Shaping a minibinder against FdhD

This site on the sulfurtransferase FdhD, from the Terrabacteria group, poses a problem of mixed chemistry. Greasy side chains lie among charged ones on its helices, with an extended strand nearby. A binder has to cover the greasy surface without leaving buried charges unpaired.

The target sequence: MPPSDAAARHSTTTSACGICGTESIEAVAKTARLPLGAAEPLVDAAVVAQLPDTLRDSQQVFDATGGVHAAGLFAPDGTAVCVREDVGRHNAVDKVIGWALRDGRLPLAQHVLQVSGRASFELVQKARLAGIPMLAAVGAPSTLAAQLAHDTGLTLVGFSRNGSFAIHAHPERVAGI

The starting binder, 66 residues long: MRTEPFEFELPDEAEDDALLLMIMVARSVEDDLPDGKITFDSVLERNPNGNLIIKITIIIEEEDDE

Computed backbone of the complex, before any changes:
């Protein structure tokens, strides 16, 4: 017997601040724009260069012929915070960001999102939505991904493998280059 | 049955992004709780300042087919 209860719709005015003050609403609204932080150094280039290997070492499921994708959320010192795998690269990112949202961590302003595949427009969109200041990909970014990263202030790293990488947008967040 | 309520506030221009957040939450829950049936209840509201408030309740049910 399937559950037939259509999702109940509730309308509640948030009192996330609990105070209903205009200043408190403005502060939450500014935070809800999910800031990326200042365009200043966040992560050393040496750490950026290591993230693809750190991500690979954290993967629990890998099929060499079909492959699974991974997404990892990393602190600026390279510490893994959350790693998820999926056959779809976008789904792996959704799992990471969704986990962070459920754990009350958004905006992810002090993190790098490393993915094992290419940087698509949608992945940049998702990283920006979560307030992640840097998206790093093993593969190539699309032209649209690079344009969106530039336009939204997100640092985009691509072709990150074998100890080297290219910065396609907002290089100021990578230190030591 | 278990419920996990969440609430987020987004800028006015982020209306289309509310759906993306709900999908991301759903996928994280499915990854964490693969054996259950998951249903989402969502409400989208607008603050007096024009920002969006997204209220999501995740309903997690064990399979119980009598």

The binder lays its helix against the target's helices, with strands on either side. Each variant is built on the best design so far and compared with it. All structures and binding outcomes here are computed, not measured.

Is the binder improved by G36A?

Prediction: It appears so, and A36 stays. Neither residue at this loop position keeps steady contact with the target. The binder settles differently, and its F6, R27 and S28 each give up a contact. Alanine may stiffen the loop, but the contacts do not explain the gain.

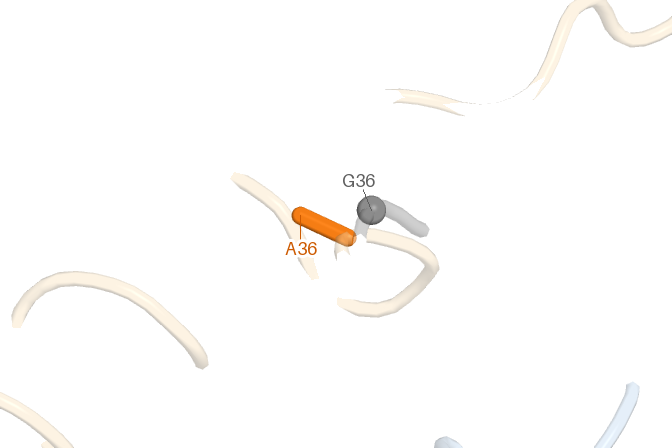
G36A, with the old binder laid onto the new pose and no target residue near enough to draw; close-ups show old side chains gray, new ones orange and target residues blue. These views use one predicted model apiece and draw its polar contacts as dashes; the description keeps to bonds found in a majority of the models.

If only tighter binders are worth keeping, does F8M with D17P, I23Y and V29W qualify?

Prediction: It doesn't; binding drops sharply. The binder's F8, on the first strand, had covered target L101. On the helix, D17 met target T31 and L129, I23 grazed D94, and V29 rested on R102. The variant has no reliable placement. Proline could disturb the helix and the larger rings could crowd the interface, but their effects cannot be separated.

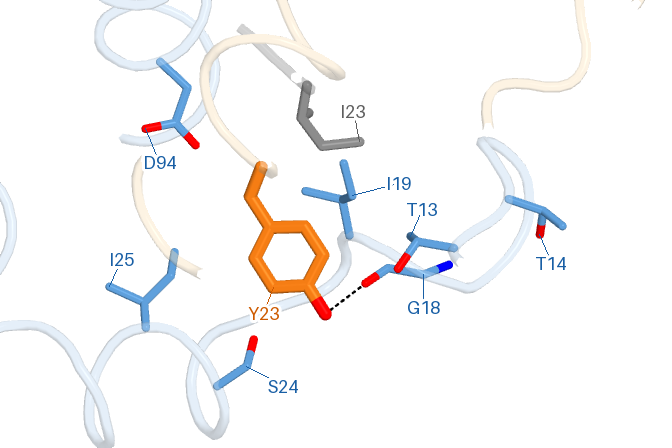
I23Y, with target T13, I19 and D94 among the residues drawn.

How does R27E compare in affinity with the best design so far?

Prediction: It falls short. From the binder's helix, R27 hydrogen-bonds to target N91 and forms a salt bridge with D94. Glutamate still touches both, but loses those bonds and brings a negative charge near target D86. This acidic patch seems to need a positive partner.

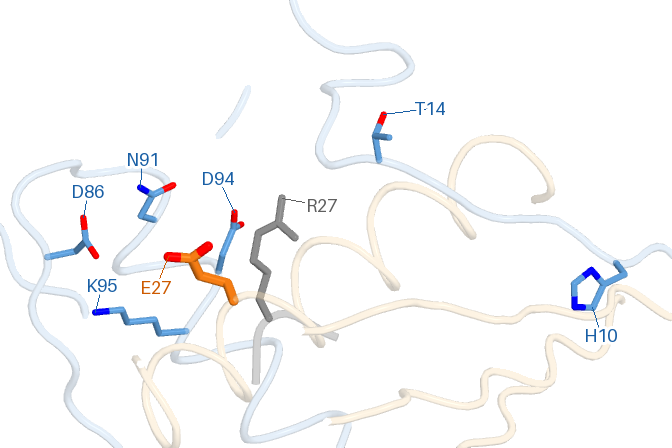
R27E, with target D86, N91, D94 and K95.

Is the P34F variant a stronger binder?

Prediction: No, it is weaker. Neither proline nor phenylalanine at this binder loop position holds on to the target. The complex rearranges, bringing the binder's R27 near the like charge of target K126. Proline may help shape the loop, though the contacts give no clear cause.

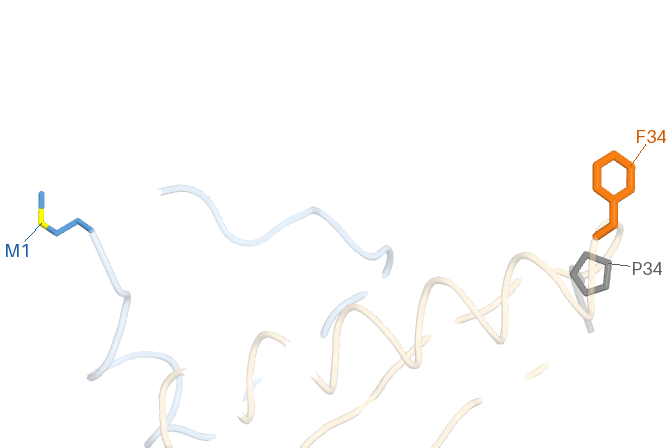
P34F, with target M1.

What affinity change is expected from F6Y, D12E, I23Q and I54A together?

Prediction: An increase, so all four carry forward. On the binder's first strand, F6 had leaned on target L101, whereas Y6 lies against R102 and hydrogen-bonds to it, as tyrosine's hydroxyl allows. On the helix, I23 only brushed target D94, while Q23 rests on I19. Loop position 12 and third-strand position 54 make no lasting contact before or after. The binder also repositions, and no single replacement can take the credit.

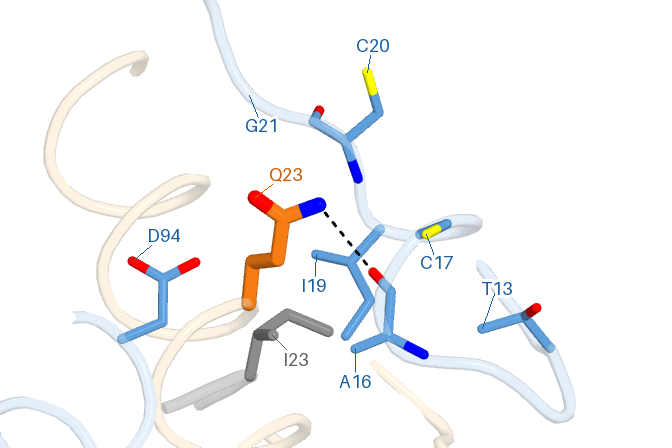
I23Q, with target A16, I19 and D94 among the residues drawn.

Does combining D16Q, M22A, V29A and I38Y improve the binder?

Prediction: It appears not; binding worsens greatly. On the binder's helix, D16 loses target T22, position 22 loses its slight touch on I19, and A29 hardly reaches R102, where valine had rested. On the second strand, Y38 gives up isoleucine's light contact with target T13 and T14. The binder moves, and these losses may add up.

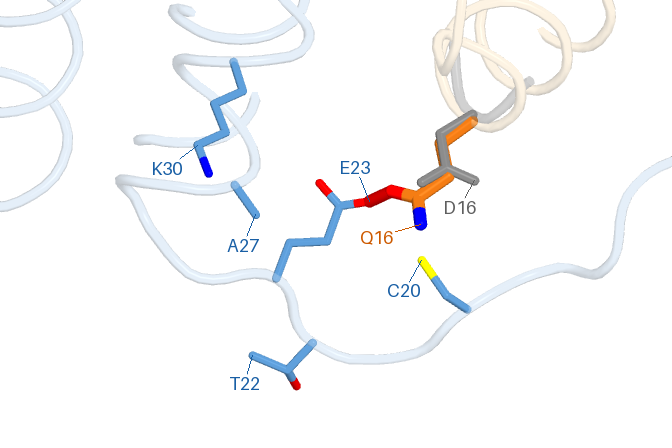
D16Q, with target T22, E23 and K30 among the residues drawn.

Does E9R earn a place by improving binding?

Prediction: It does; binding goes up, and the replacement is kept. This position on the binder's first strand has no steady target contact with either charge, and the binder's D17 loses its touch on target T31. Longer-range electrostatics or an effect on the fold could be responsible, but direct contacts offer no explanation.

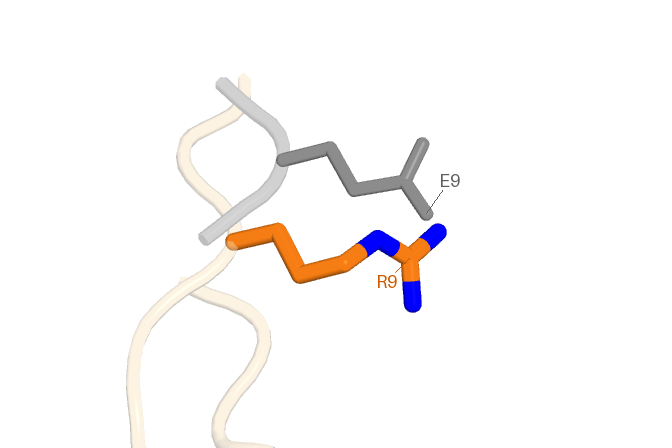
E9R, with no target residue close enough to draw.

Where does P5H stand against the best design so far?

Prediction: It falls far short. Neither residue at this first-strand position engages the target. Yet the binder shifts, and its Q23, A26 and R27 all lose the contacts they now have with target A16. Proline restricts the backbone, so it may help position the binder indirectly.

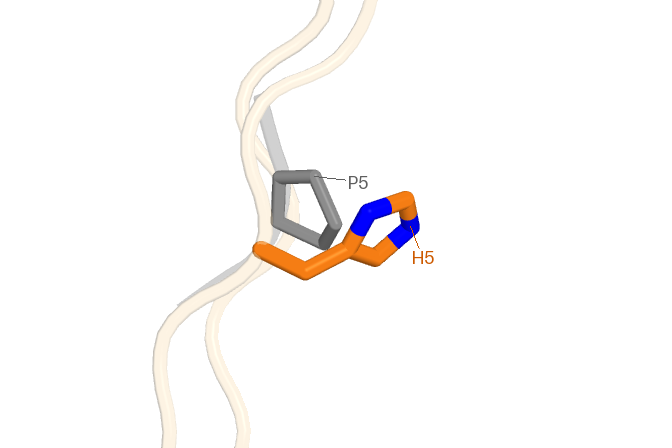
P5H, with no target residue close enough to draw.

Do E15K, A26L, D31N and D32L make a stronger binder?

Prediction: No, a much weaker one. All four sit on the binder's helix. E15 had a salt bridge with target R9, D31 with R84 and K95, and D32 with R84 and R102, while little A26 fitted against target A16. The model cannot place this variant with confidence. Removing acids that face positive charges is a plausible cause, as is crowding by L26.

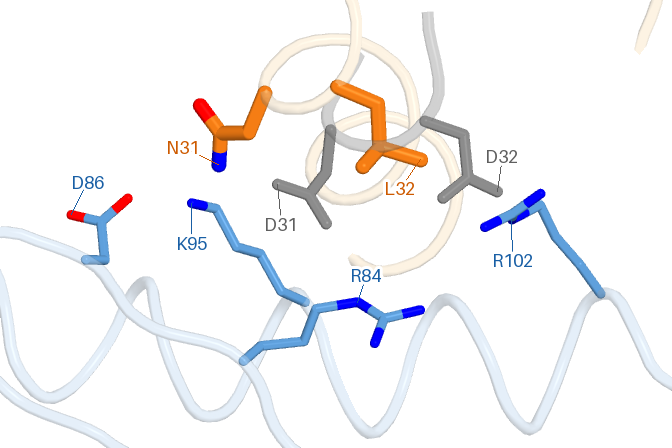
D31N and D32L, with target R84, D86, K95 and R102.

What should F8T do to affinity?

Prediction: A large decrease. The binder's F8 covers target L101 from the first strand, whereas threonine merely skims T31. The binder moves, losing the salt bridge from its E4 to target R102, though its D17 gains one with R33. A short, polar side chain probably cannot replace the ring's hydrophobic cover.

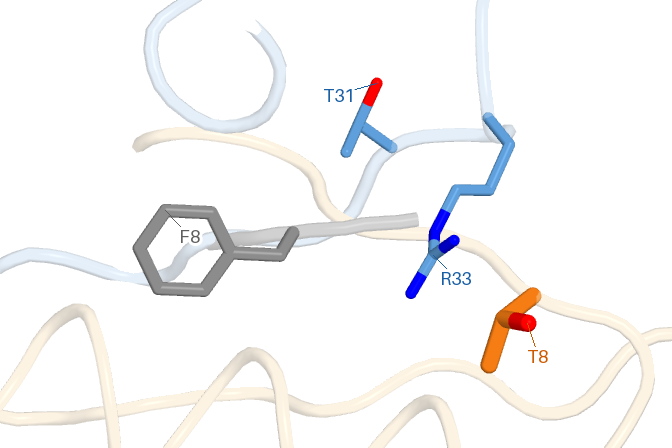
F8T, with target T31 and R33 and the old binder laid onto the new pose.

Is the binder, as it now stands, improved by R27E?

Prediction: It appears not; binding worsens, this time greatly. The binder's R27 now touches target A16 as well as bonding with N91 and D94. Glutamate again forfeits those bonds and approaches target D86. The binder also slips, losing the salt bridge from its E15 to target R9. Both tests suggest that arginine suits this spot despite the nearby target K126.

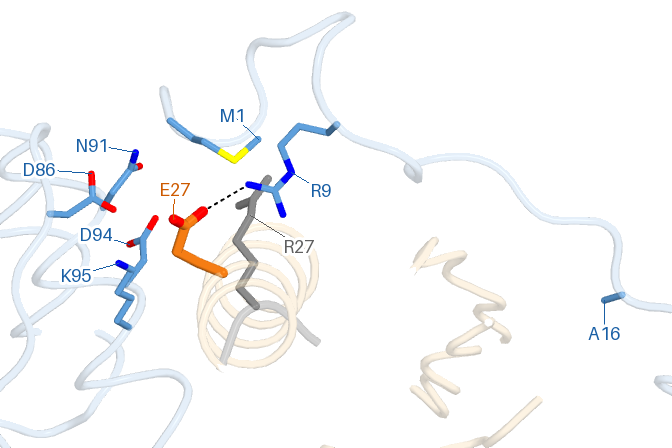
R27E, with target A16, D86, N91 and D94 among the residues drawn.

Does V25K with D32P, R46K and I56F make the cut on binding?

Prediction: It doesn't; binding goes far down. On the binder's helix, V25 had nestled against target L101 and R102, and D32 had paired with R84 and R102. R46 on the second strand touched target A6, and I56 on the third grazed I19. No dependable pose emerges. Lysine beside a leucine and an arginine looks unfavorable, as does losing the acid, but neither is tested alone.

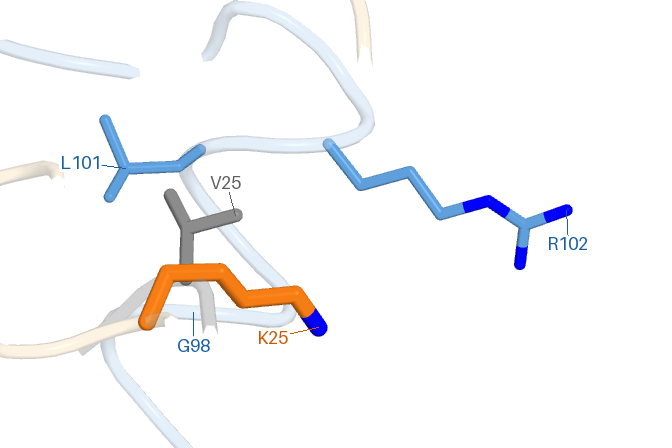
V25K, with target G98, L101 and R102.

How does a variant carrying E4A, E13Y, D16K and M24L compare?

Prediction: It falls well below the best design so far. The binder's first-strand E4 loses its salt bridge with target R102. Loop residue E13 trades one with target R33 for a tyrosine contact with T31. On the helix, D16's hydrogen bond to target T22 gives way to lysine against E23, while L24 meets D94 and I97 as methionine did. The binder shifts, and the lost polar bonds are likely, though unproven, causes.

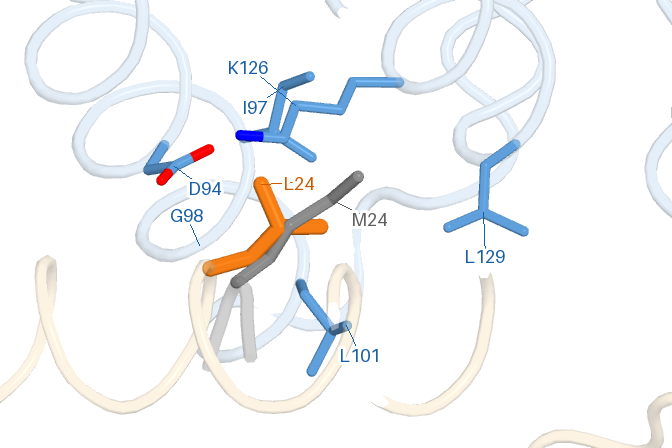
M24L, with target D94, I97 and L101 among the residues drawn.

Does E45A give a stronger binder?

Prediction: No, a far weaker one. On the binder's second strand, E45 lies against target A8, and alanine loses that contact. The binder's Q23, A26 and R27 also come away from target A16. Glutamate has no salt bridge to the target here, so its reach may be what helps keep the binder aligned.

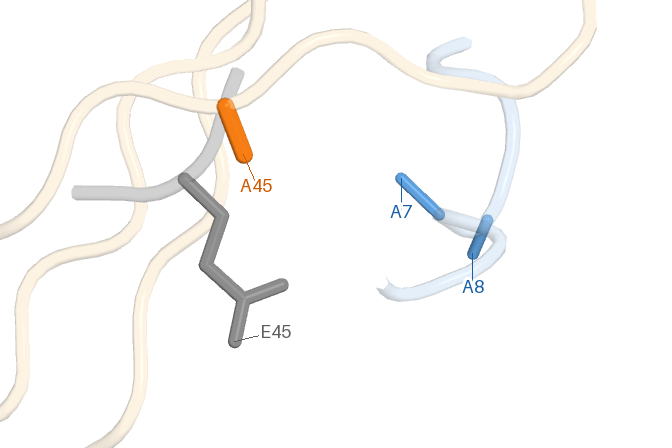
E45A, with target A7 and A8.

What change in affinity is expected for F40L?

Prediction: A large decrease. On the binder's second strand, F40 spreads over target T13, T14 and S15, and its backbone hydrogen-bonds with that of T13. Leucine holds none of this, and the displaced binder loses contacts with target R9 and A16. Being hydrophobic seems insufficient, since the broad ring may be what steadies the strand pairing.

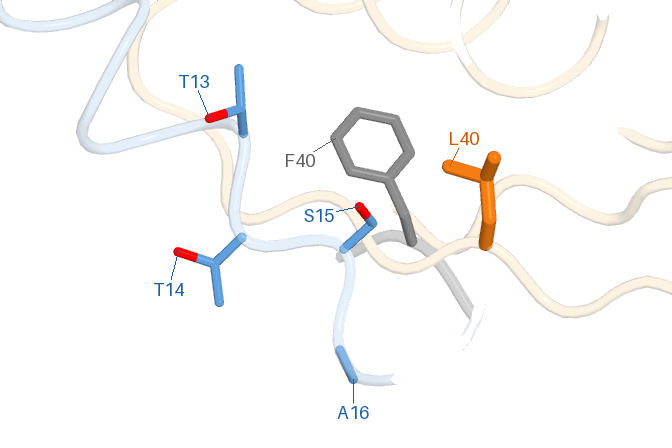
F40L, with target T13, T14, S15 and A16.

The best design overall carries F6Y, E9R, D12E, I23Q, G36A and I54A. It is predicted to bind far better than the start, with a confidently modeled interface.

Its sequence: MRTEPYEFRLPEEAEDDALLLMQMVARSVEDDLPDAKITFDSVLERNPNGNLIAKITIIIEEEDDE

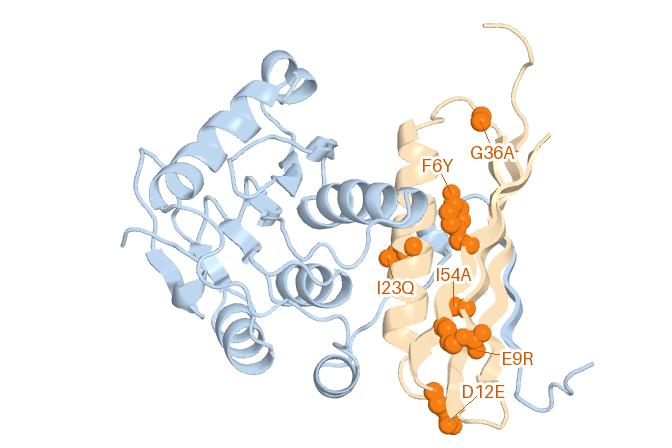
The final complex, with the target pale blue, the binder pale orange and side chains that differ from the start as orange spheres.

The predictions favor a binder that grips the target's helices and pairs with its strand. Hydrophobic F8, L20, L21, M24 and V25 cover the patch formed by target I97, L101 and L129. The binder's F40, S42 and L44 make backbone hydrogen bonds with target T13, S11 and R9. Single replacements support aromatic rings at binder positions 8 and 40, glutamate at 45, and arginine at 27, facing target N91 and D94.

Around that core, the favored design sets acids E4, E13, E15, D31 and D32 against target R9, R33, R84, K95 and R102. Its Y6 hydrogen-bonds to target R102 and its Q23 to the backbone of target A16. The evidence for these comes from grouped replacements and is less specific.

Away from the contacts, the predictions favor the binder's A36 and R9 and keeping its prolines at 5 and 34. They argue against an acid at binder position 27, shrinking the side chains at 8, 40 or 45, and, more tentatively, stripping away the acids that meet this target's positive charges.